User: The target is a bacterial NUDIX hydrolase: MSIPLQTLRDLQSPFYRVGVKAMVFDDVRRLLVIYGKRGFPELPGGGWEHGETLEACLQRELQEEIGVRAKTISPIRFTFQAQTIRGWYALRLVVEVQLESLDFTFGDGMTAAKFVTKEEFLRLSYDDPADAAITACAEQIWN

The starting antibody Fv is: VH: EVQLQQSGPELVKPGASVKISCKASGYTFLYFSMNWVKQSHGKSLEWIGNIMPRNGVTSYNQKFKGKATLTVDKSSTTAYMELRSLTSEDSAVYYCTRALADPIDLDYWGQGTTLTVSS VL: DIVMTQSHKFMSTSVGDRVSITCKASQDIRNFLAWYQQKPGQSPKLLIYSASIRFTGVPDRFTGSGSGTDFTFTISSVQAEDLAVYYCQQYFSEPGTFGGGTKLEIK

Here is the predicted structure of the unmutated complex.
Amino acid sequence: MSIPLQTLRDLQSPFYRVGVKAMVFDDVRRLLVIYGKRGFPELPGGGWEHGETLEACLQRELQEEIGVRAKTISPIRFTFQAQTIRGWYALRLVVEVQLESLDFTFGDGMTAAKFVTKEEFLRLSYDDPADAAITACAEQIWN
Amino acid sequence: EVQLQQSGPELVKPGASVKISCKASGYTFLYFSMNWVKQSHGKSLEWIGNIMPRNGVTSYNQKFKGKATLTVDKSSTTAYMELRSLTSEDSAVYYCTRALADPIDLDYWGQGTTLTVSS
Amino acid sequence: DIVMTQSHKFMSTSVGDRVSITCKASQDIRNFLAWYQQKPGQSPKLLIYSASIRFTGVPDRFTGSGSGTDFTFTISSVQAEDLAVYYCQQYFSEPGTFGGGTKLEIK
Repeated sequence: MSIPLQTLRDLQSPFYRVGVKAMVFDDVRRLLVIYGKRGFPELPGGGWEHGETLEACLQRELQEEIGVRAKTISPIRFTFQAQTIRGWYALRLVVEVQLESLDFTFGDGMTAAKFVTKEEFLRLSYDDPADAAITACAEQIWN
Repeated sequence: EVQLQQSGPELVKPGASVKISCKASGYTFLYFSMNWVKQSHGKSLEWIGNIMPRNGVTSYNQKFKGKATLTVDKSSTTAYMELRSLTSEDSAVYYCTRALADPIDLDYWGQGTTLTVSS
Repeated sequence: DIVMTQSHKFMSTSVGDRVSITCKASQDIRNFLAWYQQKPGQSPKLLIYSASIRFTGVPDRFTGSGSGTDFTFTISSVQAEDLAVYYCQQYFSEPGTFGGGTKLEIK
């Protein structure tokens, strides 16, 4: 169900769209980022649908975006909030994931994937404030 | 419309320093890395380094460490590159260019600043 | 550093011809490759990124293909305004490196 932006701003309490994002590291602690059609990076993951567990949401998003499954999924490591470019307020839940395979098949508009260092991550460009907000969490990502 | 306006040509003597500016407009300056590229006459393009205006984090091509220093002024949406200890090998056209998404895939380019170092 | 090689420095062609420019990387760069056009007296302009995706406003006569180490840039029907030097560039790892360029001359 889509609610107009003006209606959301009139709510007495904050309203947030909830999403789950995956931190996937390689064996030298570089972080996996994936790229959409416009070439901008993001963490794998997406919106948490009603009736899903967190694991079900993440497995669905991984299958849709990069064609792989999670081998392990951690407890929630941290959260962050942002407003998306469309004006929606978002709450992102971030987990650590080990993938079963790195042989990706891109879908859902994704075109590429790359493991990045912390310094590369801090210099990635974004076209959406919600995606840019994750860069402020670099210390939480890399501990 | 994305625009990158660079400062004008420079003619300088060996040993001097120069600071080239790049004024950005038409986009959210804080969200995109700014890169600098050197083009010597008759040679290809060389990446110098970049800076993310949001946090000031830089990366330099090892070849240009100690030669180039990158800074930004967030309030004027302007990036700067200082080149020091100039020699004739530094004579080139220098471009500022915006990263598309990765720090080094470059979508919009300034008009170039010609630097001539002569004795 | 990843070396990008464009084997032809010059290519001569005629309006309406199909032309292909090649670029080879010294190691696997997946699809993290861009193509730039630099017309005389102008700054470079991005044409293709991710090896095959046209940048905004780029005519569909310009195409890119390849992955890994071998890449091709093709102009399906050359126009007079395509007189330029064409550069490939990898952005897989820093420092981002450019090919030597291929100058396209129109007869």

Where do they meet?

Model: The modelled site centres on target residues L122 to Y126, where VH loops and VL CDR3 surround R123. A neighbouring patch includes Y35 and T111 to K114. Every structure and effect here is predicted, with no binding measurements involved. Numbering is sequential along each chain; binder residues carry VH or VL, and unlabelled residues are the target's.

User: The first round is VH S33L/S59H. VH S33 hydrogen-bonds to S125 and the R123 backbone, and VH S59 rests against R123. What happens?

Model: The pair is expected to hurt. Both new residues touch R123, but the bond to its backbone disappears, and VH N50 and VH P103 stop packing against it. Added bulk may crowd the arginine.

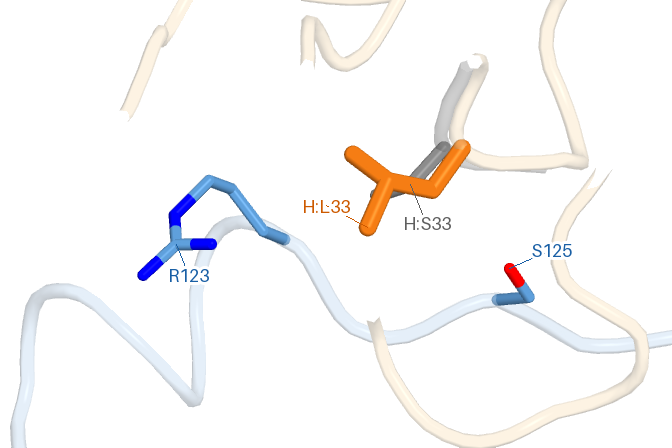
VH S33L beside R123 and S125, with the old side chain gray, the new one orange and target residues blue. In every panel, a dashed line is a polar contact in that particular model; the discussion ignores those that don't recur across predictions.

User: VL E94 forms a salt bridge with R123. What about VL E94W?

Model: Expect it to hurt badly. No reliable pose emerges, plausibly because bulky, neutral tryptophan cannot supply that charge pairing.

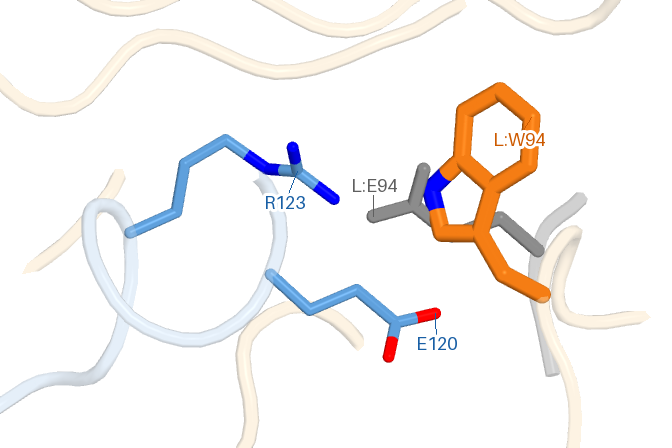
VL E94W with E120 and R123.

User: And VH M52W/VL E94Q, changing that same glutamate and a methionine lying against R123?

Model: This is also expected to hurt greatly, and the antibody's placement is uncertain. Lost charge, added bulk or both could be responsible.

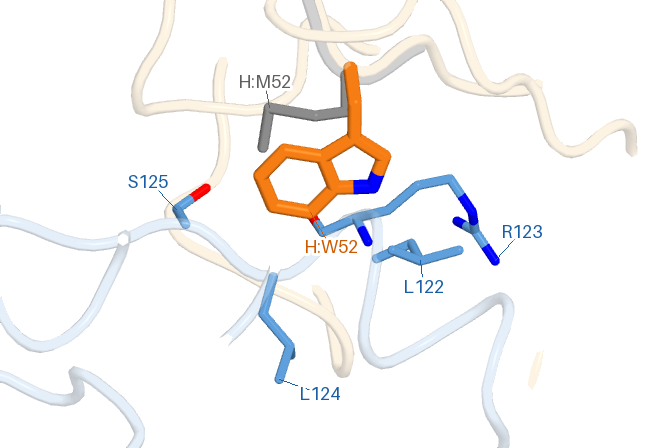
VH M52W, laid onto the parent's pose, with L122, R123, L124 and S125.

User: What does VH F32Y/S59L do? VH F32 contacts F40 and S125, while VH S59 touches R123.

Model: It is expected to hurt severely. Both positions keep their partners, but VH S33 loses its bond to R123, VH D102 stops packing against Y35, and VL E94 nears the similarly charged E120. The larger side chains may shift the fit.

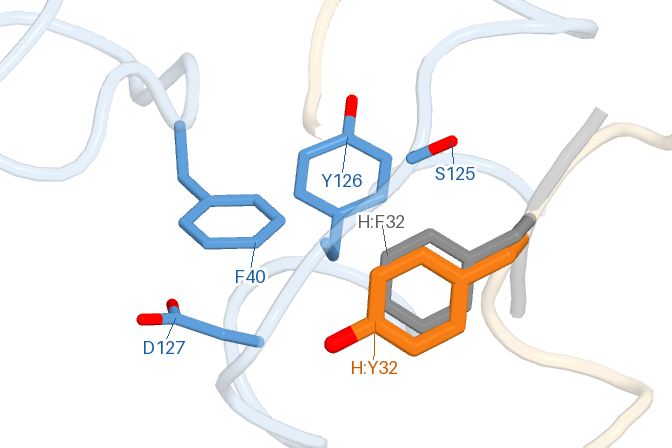
VH F32Y with F40, S125, Y126 and D127.

User: VH N50 touches and hydrogen-bonds to R123. How does VH N50E fare?

Model: The replacement is expected to hurt a great deal. A salt bridge to R123 forms, yet VH S33 loses its R123 bond and VH D102 its Y35 packing. Glutamate may be too long for this spot despite its complementary charge.

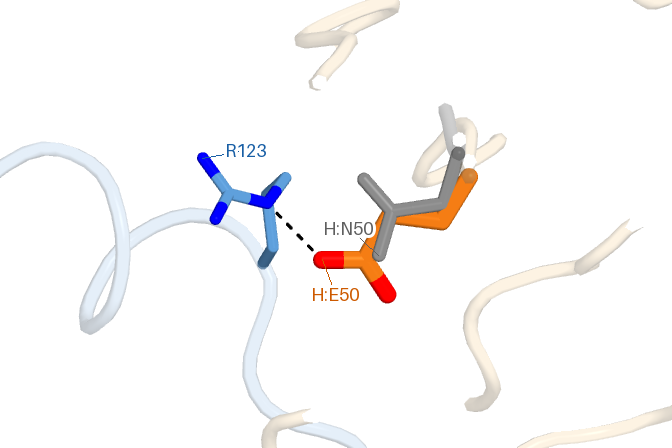
VH N50E beside R123.

User: Consider VH D102T/VL Y49L. The aspartate bonds to Y35 and pairs with K114; the tyrosine bonds to the K37 backbone.

Model: Little change is expected, so the parent sequence stays. VH T102 merely rests on Y35, and VL L49 has no lasting contact. New contacts from VH A99 to S125 and VH L100 to F40 may compensate.

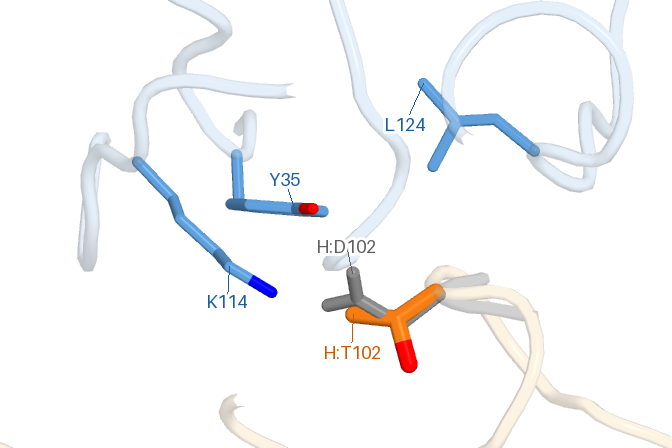
VH D102T with Y35, K114 and L124.

User: What of VH S33F/M52L, where the serine bonds to the R123 backbone and the methionine leans on that residue?

Model: Together they are expected to hurt sharply. There is no dependable pose to interpret, though phenylalanine, like leucine earlier, may be too large to replace this serine.

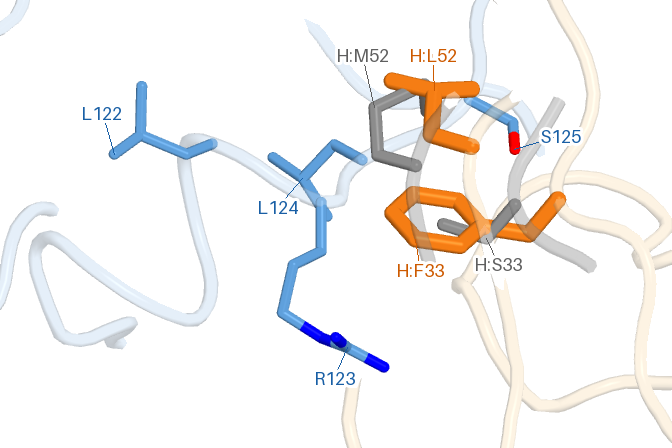
VH S33F/M52L with L122, R123, L124 and S125.

User: Next is VH N50D/VL S93R. The asparagine bonds to R123, and the serine has no regular partner.

Model: This round is expected to help, and both replacements enter the parent sequence. VH D50 makes a salt bridge with R123, perhaps fitting better than the longer glutamate, although VH S33 again loses its R123 bond. VL R93 sits near the target's R30, a like charge, so the contacts explain the gain poorly and neither replacement can take sole credit.

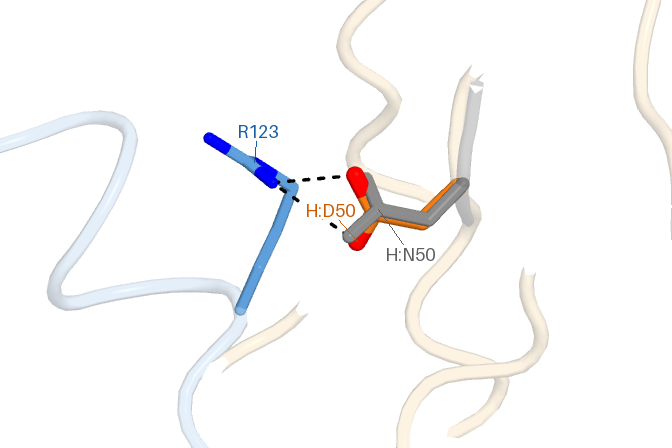
VH N50D beside R123.

User: How about VH R54Y/N55T? VH R54 bonds to T135 and the L124 backbone and touches Y126; VH N55 bonds to the L122 backbone.

Model: Expect these to hurt considerably. VH T55 keeps the L122 bond, but VH Y54 only grazes A132 and T135, and hydrogen bonds elsewhere vanish. Arginine's reach and hydrogen-bond donors are probably missed.

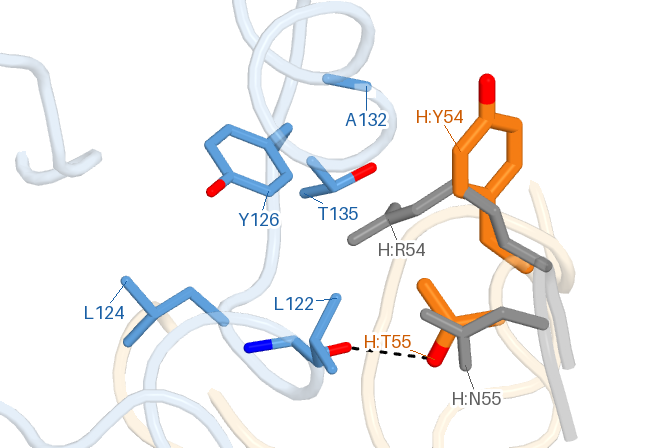
VH R54Y/N55T with L122, L124, Y126, A132 and T135.

User: And VH T58S/VL N31S? The threonine brushes R123, and the asparagine bonds to the T111 backbone.

Model: The expected effect is neutral, and neither is kept. VH S58 still brushes R123, while VL S31 loses the T111 bond. A restored bond from the VL F92 backbone to K114 may offset that.

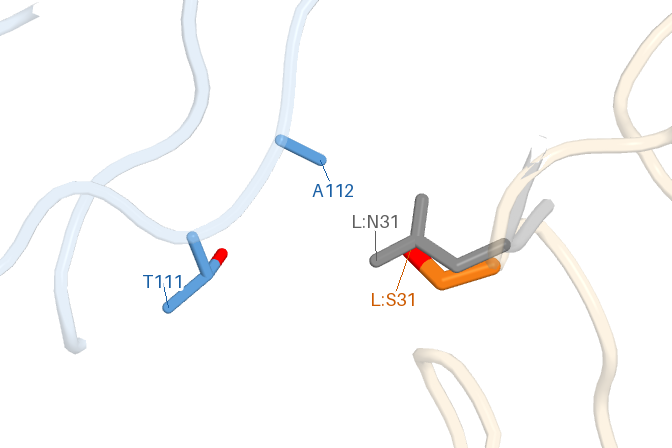
VL N31S with T111 and A112.

User: VH R54S/V57Y changes the arginine reaching L124 and T135, plus a valine against L122 and R123. What follows?

Model: It is expected to hurt heavily. VH Y57 retains the valine's partners, but VH S54 makes no stable contact, again suggesting that the arginine matters.

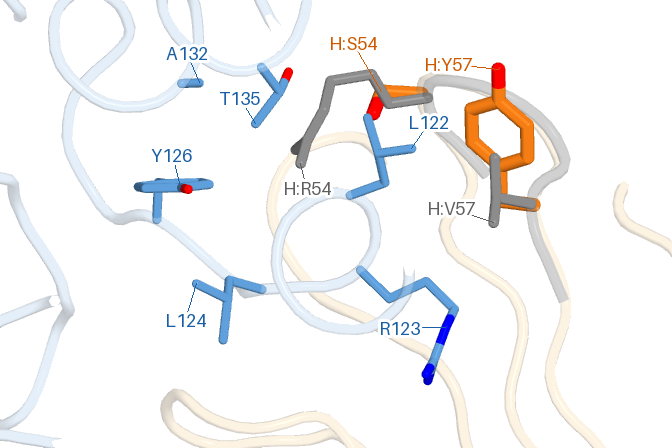
VH R54S/V57Y with L122, R123, L124, Y126, A132 and T135.

User: What about VH S59G, removing a side chain that rests on R123?

Model: No real difference is expected, and the parent sequence stands. Glycine hardly reaches R123, so the serine's contact seems dispensable.

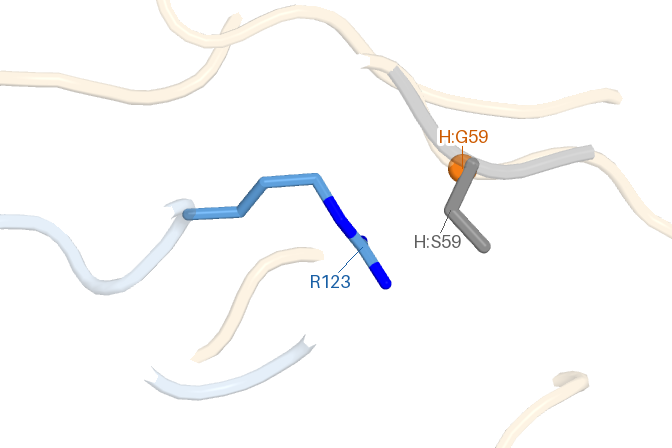
VH S59G beside R123.

User: In VH Y31W/D102S, the tyrosine contacts P129 and shares a backbone bond with Y126, while the aspartate engages Y35 and K114. The result?

Model: The pair is expected neither to help nor to hurt, and is not carried forward. VH W31 preserves the tyrosine's contacts, whereas VH S102 only skims the target. Again, the K114 salt bridge appears optional.

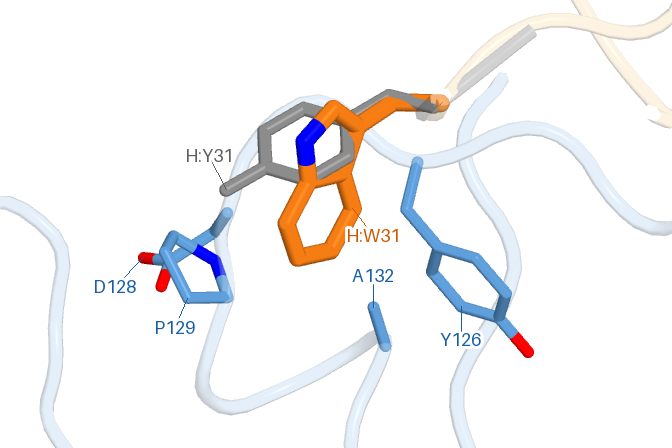
VH Y31W with Y126, D128, P129 and A132.

User: What happens with VH F32S, replacing the ring against F40 and S125?

Model: This one is expected to help, and it joins the parent sequence. Serine lightly touches S125 and Y126, and VH Y31 gains contact with A132, though other contacts are lost. A smaller residue may let the loop settle better, but the contacts leave the reason unclear.

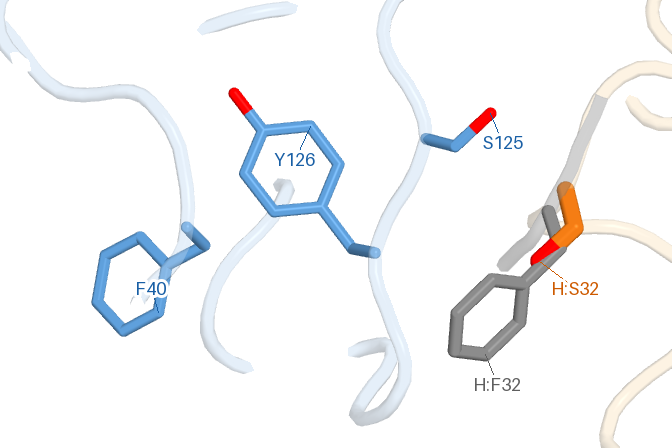
VH F32S with F40, S125 and Y126.

User: And VH R98F/VL E94S? These residues form salt bridges with D127 and R123 respectively, and the glutamate also lies near E120.

Model: Replacing them is expected to hurt. VH F98 has no persistent partner, while VL S94 hydrogen-bonds to R123 and, through its backbone, to E120. Those bonds probably cannot make up for the lost charge pairs.

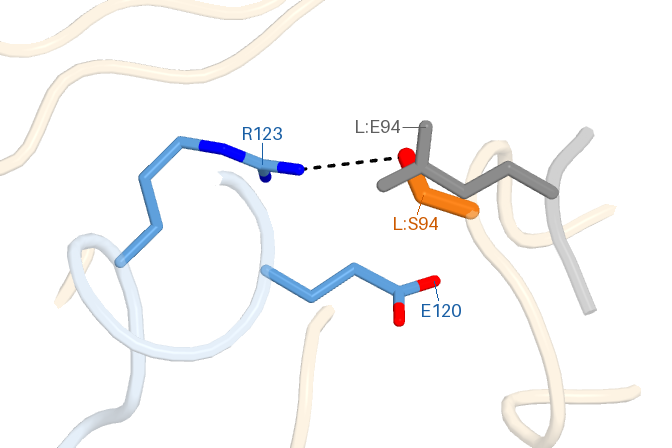
VL E94S with E120 and R123.

User: How does VH D50N/VL F32I fare? The aspartate pairs with R123, and the phenylalanine covers Y35 and A112 to K114.

Model: The combination is expected to help and becomes the parent sequence. VH N50 hydrogen-bonds to R123, and VH S33 regains its bond to that backbone. VL I32 makes only glancing contact, while VH A101 meets G39 and VH D102 packs against K114. The smaller side chain may give VH CDR3 room, but the two replacements' effects cannot be separated.

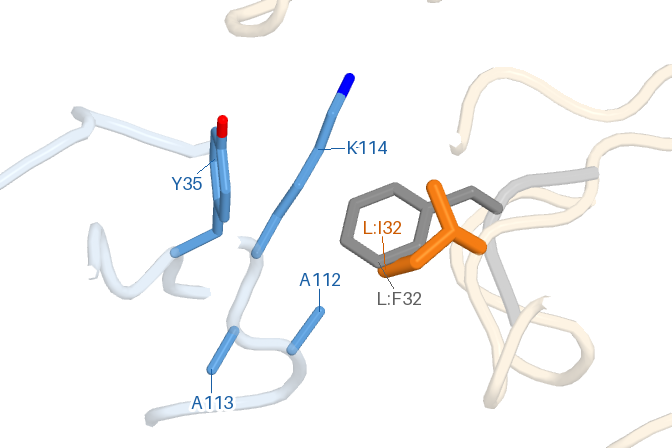
VL F32I with Y35, A112, A113 and K114.

User: Which design is best overall?

Model: The one carrying VH F32S and VL F32I/S93R, with VH N50 restored, is predicted to be far better than the start: VH: EVQLQQSGPELVKPGASVKISCKASGYTFLYSSMNWVKQSHGKSLEWIGNIMPRNGVTSYNQKFKGKATLTVDKSSTTAYMELRSLTSEDSAVYYCTRALADPIDLDYWGQGTTLTVSS VL: DIVMTQSHKFMSTSVGDRVSITCKASQDIRNILAWYQQKPGQSPKLLIYSASIRFTGVPDRFTGSGSGTDFTFTISSVQAEDLAVYYCQQYFREPGTFGGGTKLEIK

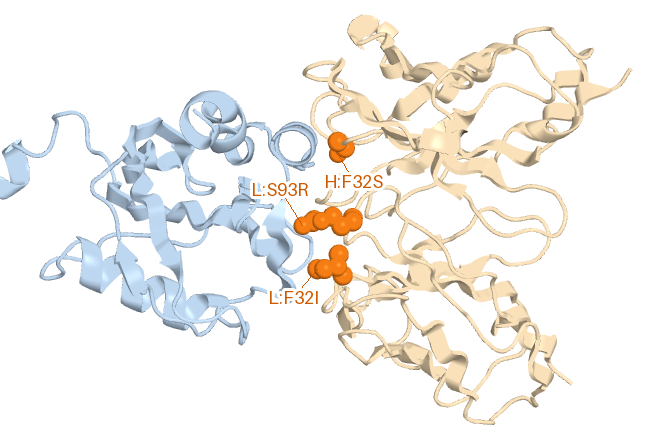
The final complex, with the target pale blue, the binder pale orange and side chains that differ from the start as orange spheres.

User: What does this target want from a binder?

Model: The predictions favor a close fit around R123: acidic VL E94, small polar VH S33, short polar asparagine or aspartate at VH 50, and nonpolar packing from VH M52 and VH V57. They also favor hydrogen bonds to the nearby target backbone, from the side chains of VH R54 and VH N55 and the backbones of VH Y31 and VH A101.

Serine is preferred over phenylalanine at VH 32. The best design also has isoleucine at VL 32 and an arginine at VL 93 that bonds to the F115 backbone, though each arrives with another replacement. The contacts with Y35 and K114 look more forgiving.

The predictions argue against glutamate at VH 50 and against losing the VL E94 charge. On the evidence of paired replacements, they also disfavor removing VH R54 or adding bulk at VH 33 and VH 59.